An isoleucine, set between two serines on a helix rich in acidic side chains, lay at the centre of the site studied here. The target was an acyl carrier protein from Enterobacteriaceae, and the binder was a nanobody of 117 residues.

Target sequence: MNTLKNILNDVFGISLSDIKDSSTLEELGLDSISIIEYQIETERAFNLKQGSLSFTNQDNFTSIMGKIKGVKNE

Starting nanobody: EVQLVESGGGLVQPGGSLRLSCAASGGPLSSGNVGWFRQAPGKEREFVAAIFFRYGYLAYADSVKGRFTISADNSKNTAYLQMNSLKPEDTAVYYCAKSTGINQYDWGQGTLVTVSS

The two are predicted to dock like this:
Amino acid sequence: MNTLKNILNDVFGISLSDIKDSSTLEELGLDSISIIEYQIETERAFNLKQGSLSFTNQDNFTSIMGKIKGVKNE
Amino acid sequence: EVQLVESGGGLVQPGGSLRLSCAASGGPLSSGNVGWFRQAPGKEREFVAAIFFRYGYLAYADSVKGRFTISADNSKNTAYLQMNSLKPEDTAVYYCAKSTGINQYDWGQGTLVTVSS
Repeated sequence: MNTLKNILNDVFGISLSDIKDSSTLEELGLDSISIIEYQIETERAFNLKQGSLSFTNQDNFTSIMGKIKGVKNE
Repeated sequence: EVQLVESGGGLVQPGGSLRLSCAASGGPLSSGNVGWFRQAPGKEREFVAAIFFRYGYLAYADSVKGRFTISADNSKNTAYLQMNSLKPEDTAVYYCAKSTGINQYDWGQGTLVTVSS
């Protein structure tokens, strides 16, 4: 999803050309605090309740999209 | 550069409580994210808790959720970690950190917490 990649570029300065769909958050260089920032920005972008997602350093865009769908369907 | 000084560590029995302080000077704590990390001997430093001032959000590691509470008093430029229901597994040097950029931090020197009967 372009929204997820745009947040990484806008907030963390990660080049869109460096982002693969299979890249984990750890591989993109996010640490524990940056991952939580990314989670909060993602929750806001998808109009989710703050704290409703649970990102880990092993998440990639496929797993993140699954988590977003899971929260929206509940 | 913000200088951080942790205090409040010590020896406590299992089930006990401690309150750690992180006093900052040289700049406001609220200009970035503030967190607590810990490192047991022979282990990697691990995340404990953080305040995200921009979002009004508090985050905790699963291992401490429900037992630890992070807070801050911006008028004193100080962050706190209230640690309740302490377990031997919580034994570590606790570090305060303030973000200065993407994955960049100013770190304190640490305060030792020992939980032992």

All structures and outcomes here were computed: designs were judged by a score for the predicted interface, with no laboratory measurement. Numbering runs sequentially along each chain rather than by an antibody scheme.

That isoleucine, the target's I33, was surrounded by the nanobody's N33 in CDR1, F37 and F47 in the framework, A50 and F52 in CDR2, and Y105 in CDR3. CDR2 continued along the helix toward the target's E41 and R44, while CDR3 reached its loop residues F12, G29 and D31. Every substitution was made in the nanobody, on the baseline, meaning the best design so far.

The first design changed N to Y at position 33, Y to F at 55 and 57, and Y to W at 105. N33, Y55 and Y105 had donated or accepted hydrogen bonds with the target's E37, E41 and D31, respectively, while Y57 lay against its I36, I40, Q50 and G51. By the score, the design was far inferior. No reliable pose emerged, so lost polar groups could not be distinguished from added bulk as the cause.

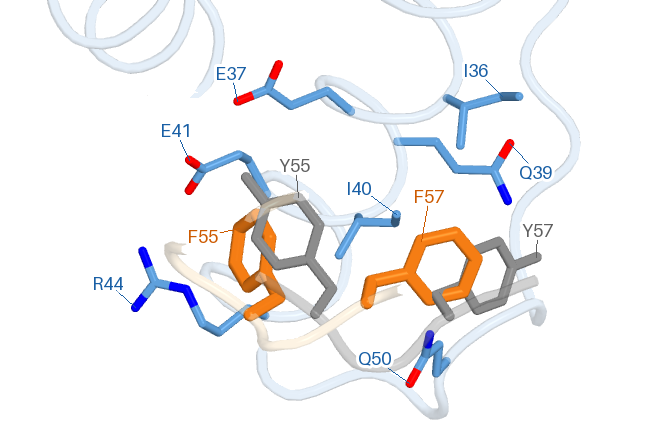
Y to F at positions 55 and 57 near the target's I40, E41 and R44, with old side chains gray, new ones orange and target residues blue. The close-ups each come from a single predicted structure, whose polar contacts are dashed; the discussion ignores those that don't recur across predictions.

The next design combined N to Y at position 33, R to D at 54, Y to L at 57 and N to K at 103. Besides the contacts of N33 and Y57, this involved a salt bridge from R54 to the target's E41 and hydrogen bonds from N103 to its G29 backbone and S34. The result was far inferior, and the complex could not be modelled with confidence. An acid facing E41 may have been repelled, though any of the four substitutions could have contributed.

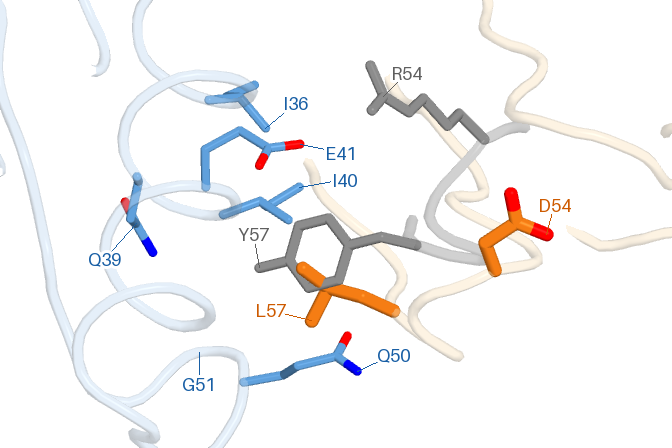
Y to L at position 57 and R to D at 54, with the target's I36, I40, E41 and Q50.

Y to G at position 105 removed a side chain that had rested on the target's D31 and I33 and hydrogen-bonded to D31. The score rated this design inferior. Its pose was uncertain, but glycine presumably left I33 less covered and the loop more flexible.

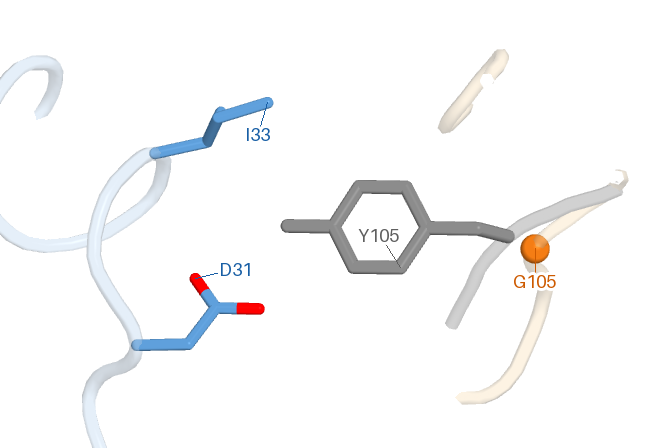
Y to G at position 105 beside the target's D31 and I33, with the variant laid onto the earlier pose.

Y to F at position 105 removed only the hydroxyl from that same ring over the target's D31 and I33. This design was superior and became the baseline. F105 kept both packing contacts without the hydrogen bond. The nanobody's A50 slipped off I33, but S99 now met it, and I102 reached the target's I14 and L30. The ring apparently mattered more than the hydroxyl, perhaps because burying a polar group costs about as much as its bond repays, or more.

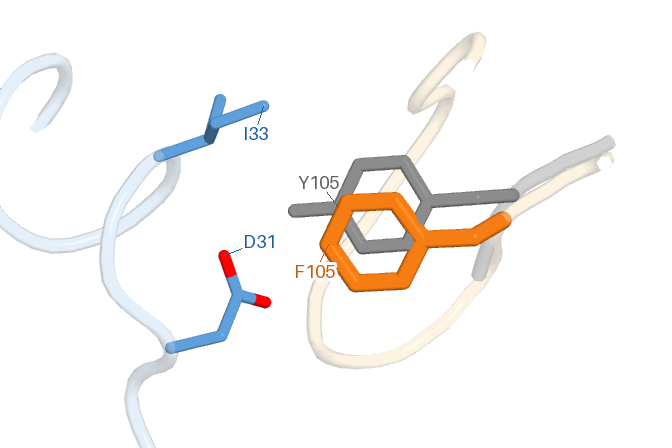
Y to F at position 105, with the target's D31 and I33.

In CDR3, T to V at position 100 was paired with I to V at 102. T100 had no lasting contact, whereas I102 lay against the target's F12, I14 and L30. The design was about level with the baseline, which was retained. V100 stayed clear of the target, and V102 kept F12 and L30 but lost I14, suggesting that this hydrophobic patch tolerated a shorter side chain.

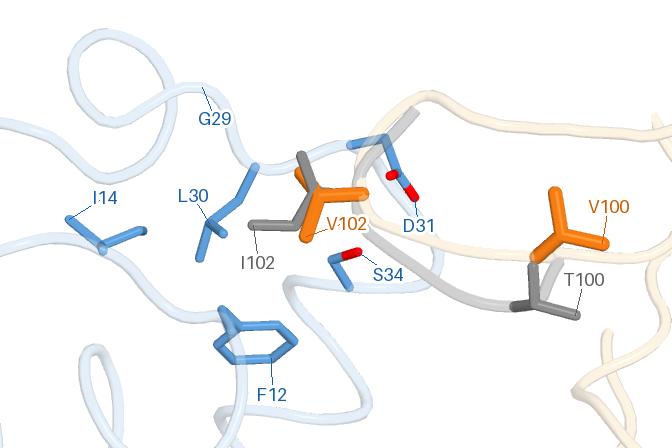
I to V at position 102 and T to V at 100, with the target's F12, I14 and L30.

F to I at position 52 and Y to T at 57 replaced two CDR2 rings. F52 had covered the target's I33, I36, E37 and I40, and Y57 the stretch from I36 to G51. The pair proved far inferior by the score and gave no dependable pose. Losing the broad face of F52 was a plausible cause, but it was not tested alone.

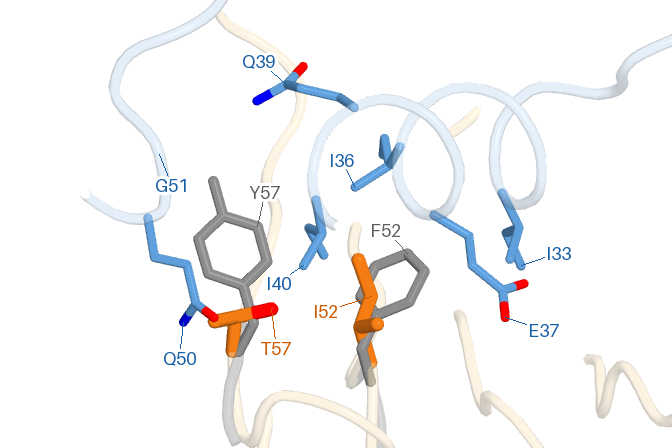
F to I at position 52 and Y to T at 57, laid onto the earlier pose, near the target's I33, I36 and I40.

Another design carried Y to R at position 55, N to K at 103 and F to L at 105. Y55 had spanned the target's E37, I40, E41 and R44, N103 had hydrogen-bonded to its G29 and D31, and F105 had covered D31 and I33. It came out inferior. R55 formed a salt bridge with E41 but missed I40 and R44, K103 held G29 but not D31, and L105 kept the ring's partners. The nanobody's Y57 shifted from I36 toward E41 and R44. The new charge pair apparently did not repay the contacts lost.

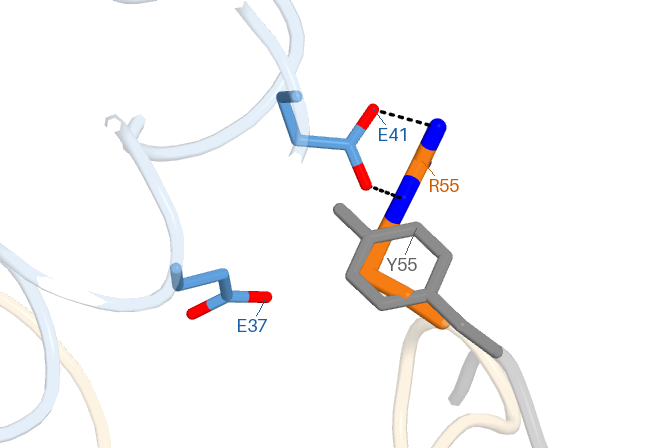
Y to R at position 55 near the target's E37 and E41, with the old binder laid onto the new pose.

R to K at position 54, S to Q at 99 and I to V at 102 came together. In the baseline, R54 paired with the target's E37, S99 touched its I33, and I102 met F12, I14 and L30. The score found this design superior, and all three substitutions were carried forward. K54 paired with E41, V102 gave up I14, and Q99 added hydrogen bonds to D31 and S34 while still touching I33. The longer reach of glutamine offered a likely explanation, although its share was not isolated.

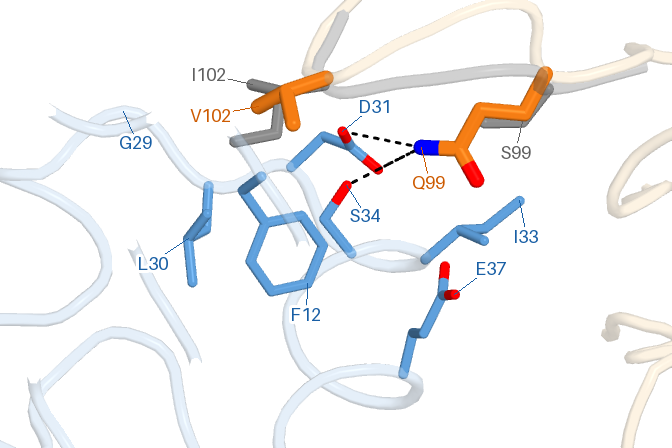
I to V at position 102 and S to Q at 99, with the target's F12, L30, D31, I33 and S34.

The following design changed G to Y at position 35, K to N at 54 and F to Y at 105. G35 had only grazed the target's I33, K54 had bridged to its E41, and F105 had covered D31 and I33. This combination was far inferior, with no trustworthy pose. Crowding at 35, the missing charge and the restored hydroxyl were all possible causes.

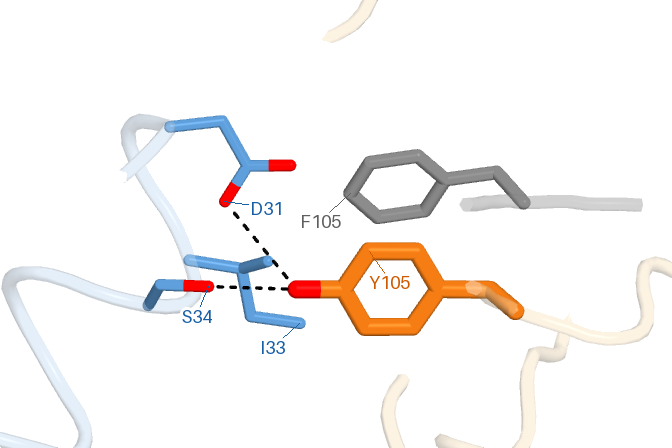
F to Y at position 105, with the target's D31, I33 and S34.

G to D at position 56 accompanied Y to V at 57. G56 had brushed the target's Q50, and Y57 had lain across its I36, I40, Q50 and G51. A superior design resulted, and it became the baseline. D56 made no stable contact, and V57 touched only I40 and Q50. The contacts did not explain the gain, which may have come from the shape of the CDR2 loop.

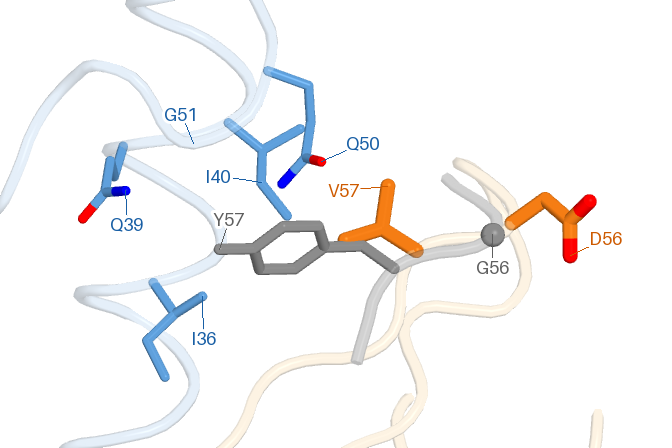
Y to V at position 57 and G to D at 56, near the target's I36, I40 and Q50.

F to D at position 105 replaced the ring lying on the target's D31 and I33. By the score, this was far inferior. D105 still touched both residues but brought its negative charge close to that of D31, and the nanobody's N33 and F47 lost contact with I33. Repulsion and a weaker hydrophobic cover probably acted together.

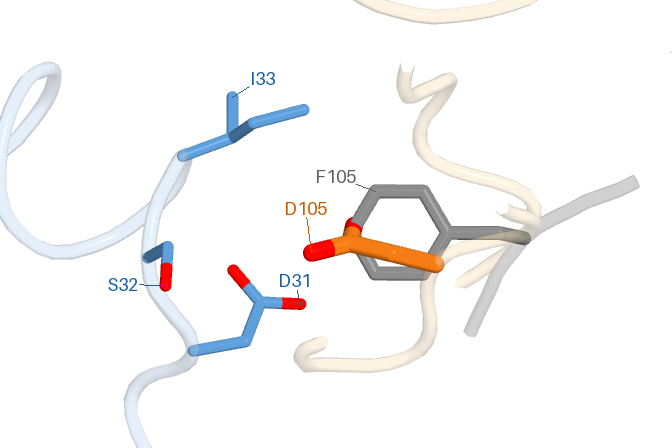
F to D at position 105, with the target's D31, S32 and I33.

A to I at position 50 enlarged a nanobody side chain that touched the target's I33. The design was far inferior to the baseline. I50 still met I33, but the nanobody's N33 lost both that residue and its hydrogen bond to the target's E37, and F47 left S32. The extra bulk seemed to wedge apart an already filled pocket.

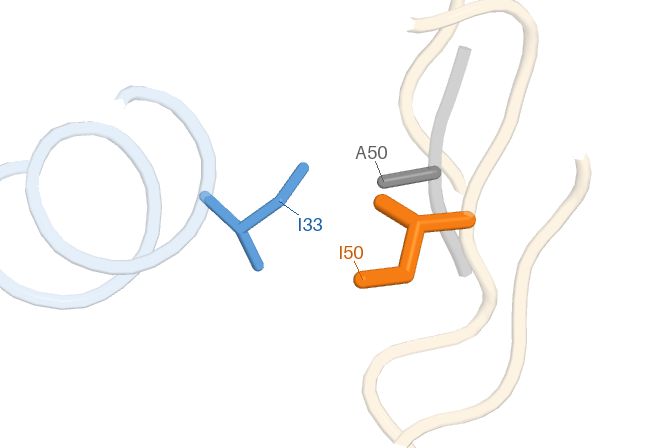
A to I at position 50, with the target's I33.

One design made four substitutions: V to Y at position 57, T to V at 100, N to T at 103 and F to Y at 105. V57 had touched the target's I40 and Q50, T100 nothing consistently, N103 its D31, and F105 both D31 and I33. The score placed it far below the baseline. Y57 regained I36 and Y105 hydrogen-bonded to D31, but V100 remained free and T103 only skimmed G29 and D31. The nanobody's Q99 lost D31 and I33, suggesting a disturbed CDR3.

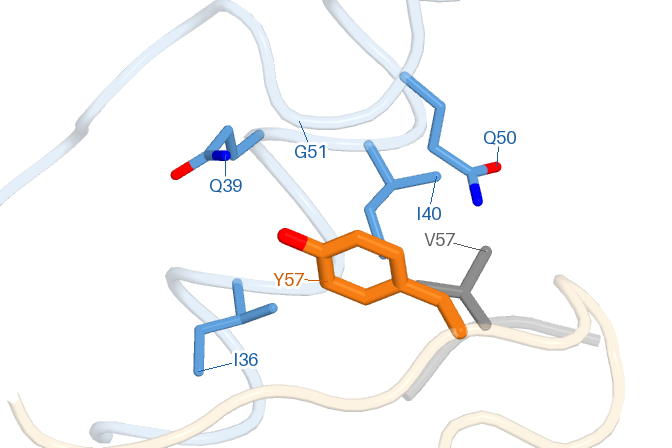
V to Y at position 57, near the target's I36, I40 and Q50.

N to V at position 103 was then combined with F to Y at 105. N103 had touched the target's D31 and bonded to it through the backbone, beside F105 on D31 and I33. This design too was far inferior. V103 rested on L30 and D31 without a hydrogen bond. Once more Y105 bonded to D31 while Q99 lost D31 and I33, so the tyrosine may have displaced the glutamine, though the loss of N103 could equally have been responsible.

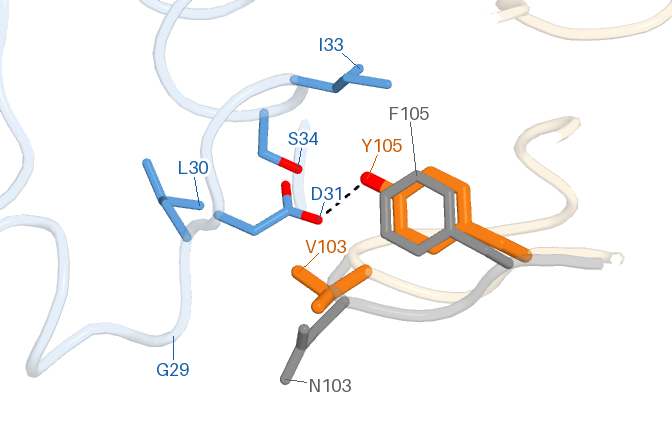
N to V at position 103 and F to Y at 105, with the target's L30, D31 and I33.

Y to E at position 55 came with N to W at 103. Y55 had hydrogen-bonded to the target's E37 and E41 and lain along I40 and R44, while N103 held its D31. The outcome was far inferior, and the model settled on no convincing pose. A glutamate facing two glutamates was probably unfavorable, and tryptophan may have been too large for its place.

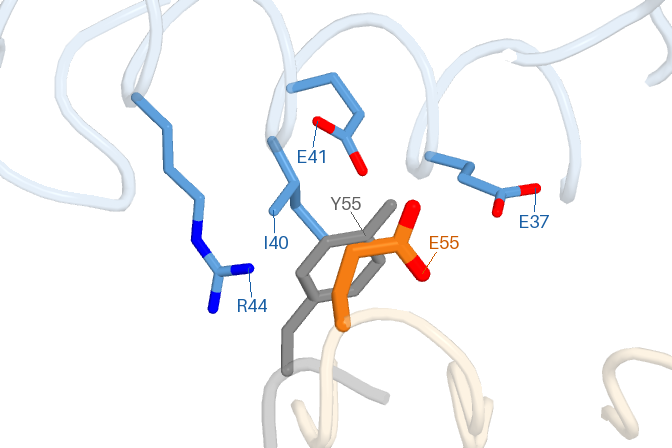
Y to E at position 55, with the target's E37, I40, E41 and R44.

A further design changed S to T at position 31, L to T at 58, G to R at 101 and V to L at 102. The nanobody's S31 and L58 had no persistent contacts, G101 grazed the target's D31, and V102 touched its F12 and L30. It scored as superior and took over as the baseline. T31, T58 and R101 made no steady contacts, whereas L102 added I14. Fuller coverage of that patch may have helped, but isoleucine had also reached I14 with no clear advantage over valine. Indirect effects, such as the charge of R101 near an acidic target, remained possible.

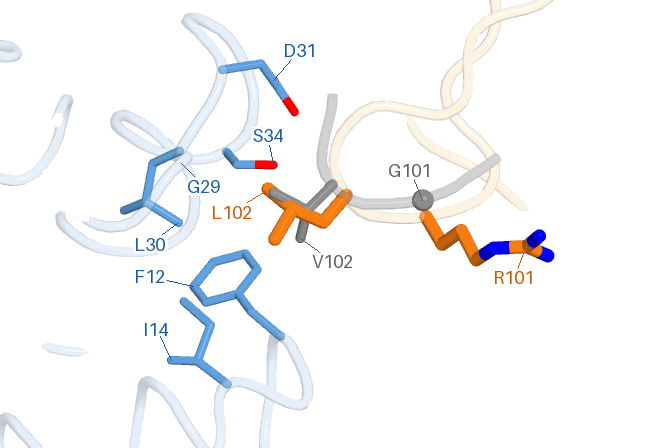
V to L at position 102 and G to R at 101, with the target's F12, I14, L30 and D31.

Y to V at position 55 was joined by V to L at 57. Y55 had bonded to the target's E37, E41 and R44 and touched I40, and V57 had met I40 and Q50. The design was far inferior by the score, without a reliable pose. Valine probably could not replace the tyrosine's reach or hydroxyl, though L57 may have contributed.

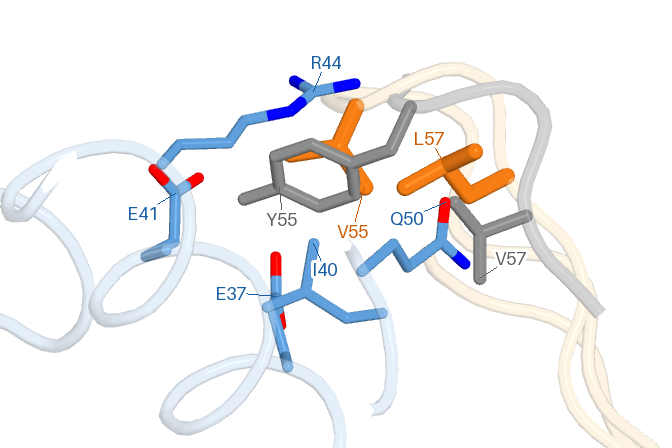
Y to V at position 55 and V to L at 57, with the target's E37, I40, E41, R44 and Q50.

F to E at position 52, Y to D at 55, Q to F at 99 and F to L at 105 were made together. F52 and Y55 had covered the target's helix from I33 to R44, Q99 had bonded to its D31 and S34, and F105 had lain on D31 and I33. The score was far inferior, and no pose could be trusted. Two acids replacing rings near E37 and E41 seemed the likeliest liability.

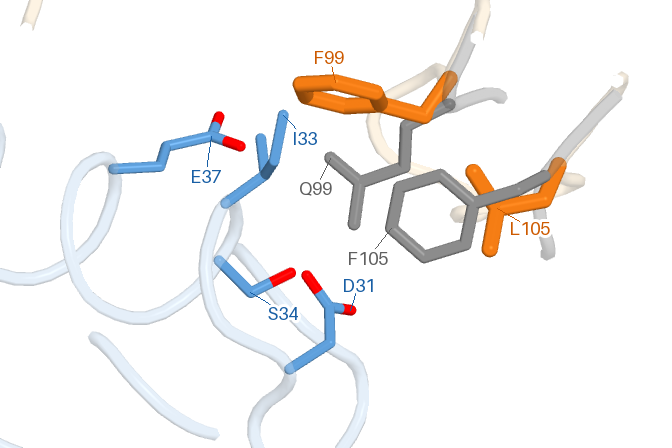
Q to F at position 99 and F to L at 105, laid onto the earlier pose, near the target's D31, I33 and S34.

The best design overall carried T31, K54, D56, V57, T58, Q99, R101, L102 and F105. It was far superior to the start by the score, and its interface was predicted with confidence.

Final nanobody: EVQLVESGGGLVQPGGSLRLSCAASGGPLSTGNVGWFRQAPGKEREFVAAIFFKYDVTAYADSVKGRFTISADNSKNTAYLQMNSLKPEDTAVYYCAKQTRLNQFDWGQGTLVTVSS

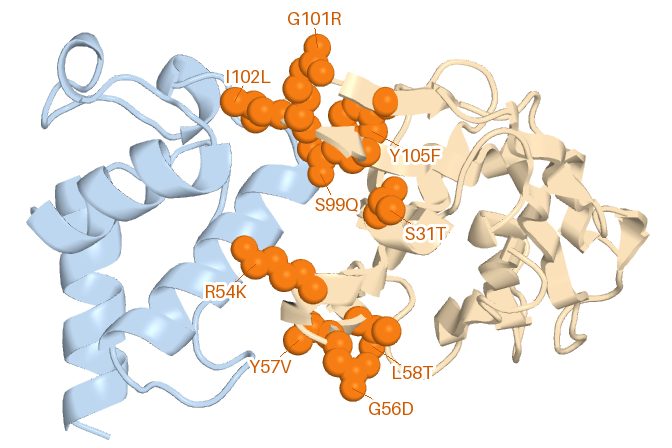
The final complex, with the target pale blue, the nanobody pale orange and side chains differing from the start as orange spheres.

The predictions favored a close hydrophobic enclosure of the target's I33, built from the nanobody's F37, F47, F52 and F105, with N33 alongside bonding to E37. The firmest evidence came from single substitutions: position 105 preferred phenylalanine to tyrosine, glycine or aspartate, and position 50 preferred alanine to the bulkier isoleucine.

The remaining preferences were inferred from combined substitutions. Along the helix, the predictions favored a tyrosine at 55 spanning the target's E37 to R44, a positive side chain at 54 for E41, and a compact valine at 57, together with D56. In CDR3, they favored the amides Q99 and N103 for the target's G29, D31 and S34, and an aliphatic side chain at 102 for its F12, I14 and L30. They argued against acids directly facing D31, E37 or E41, against crowding I33, and against giving up the rings at 52 and 55.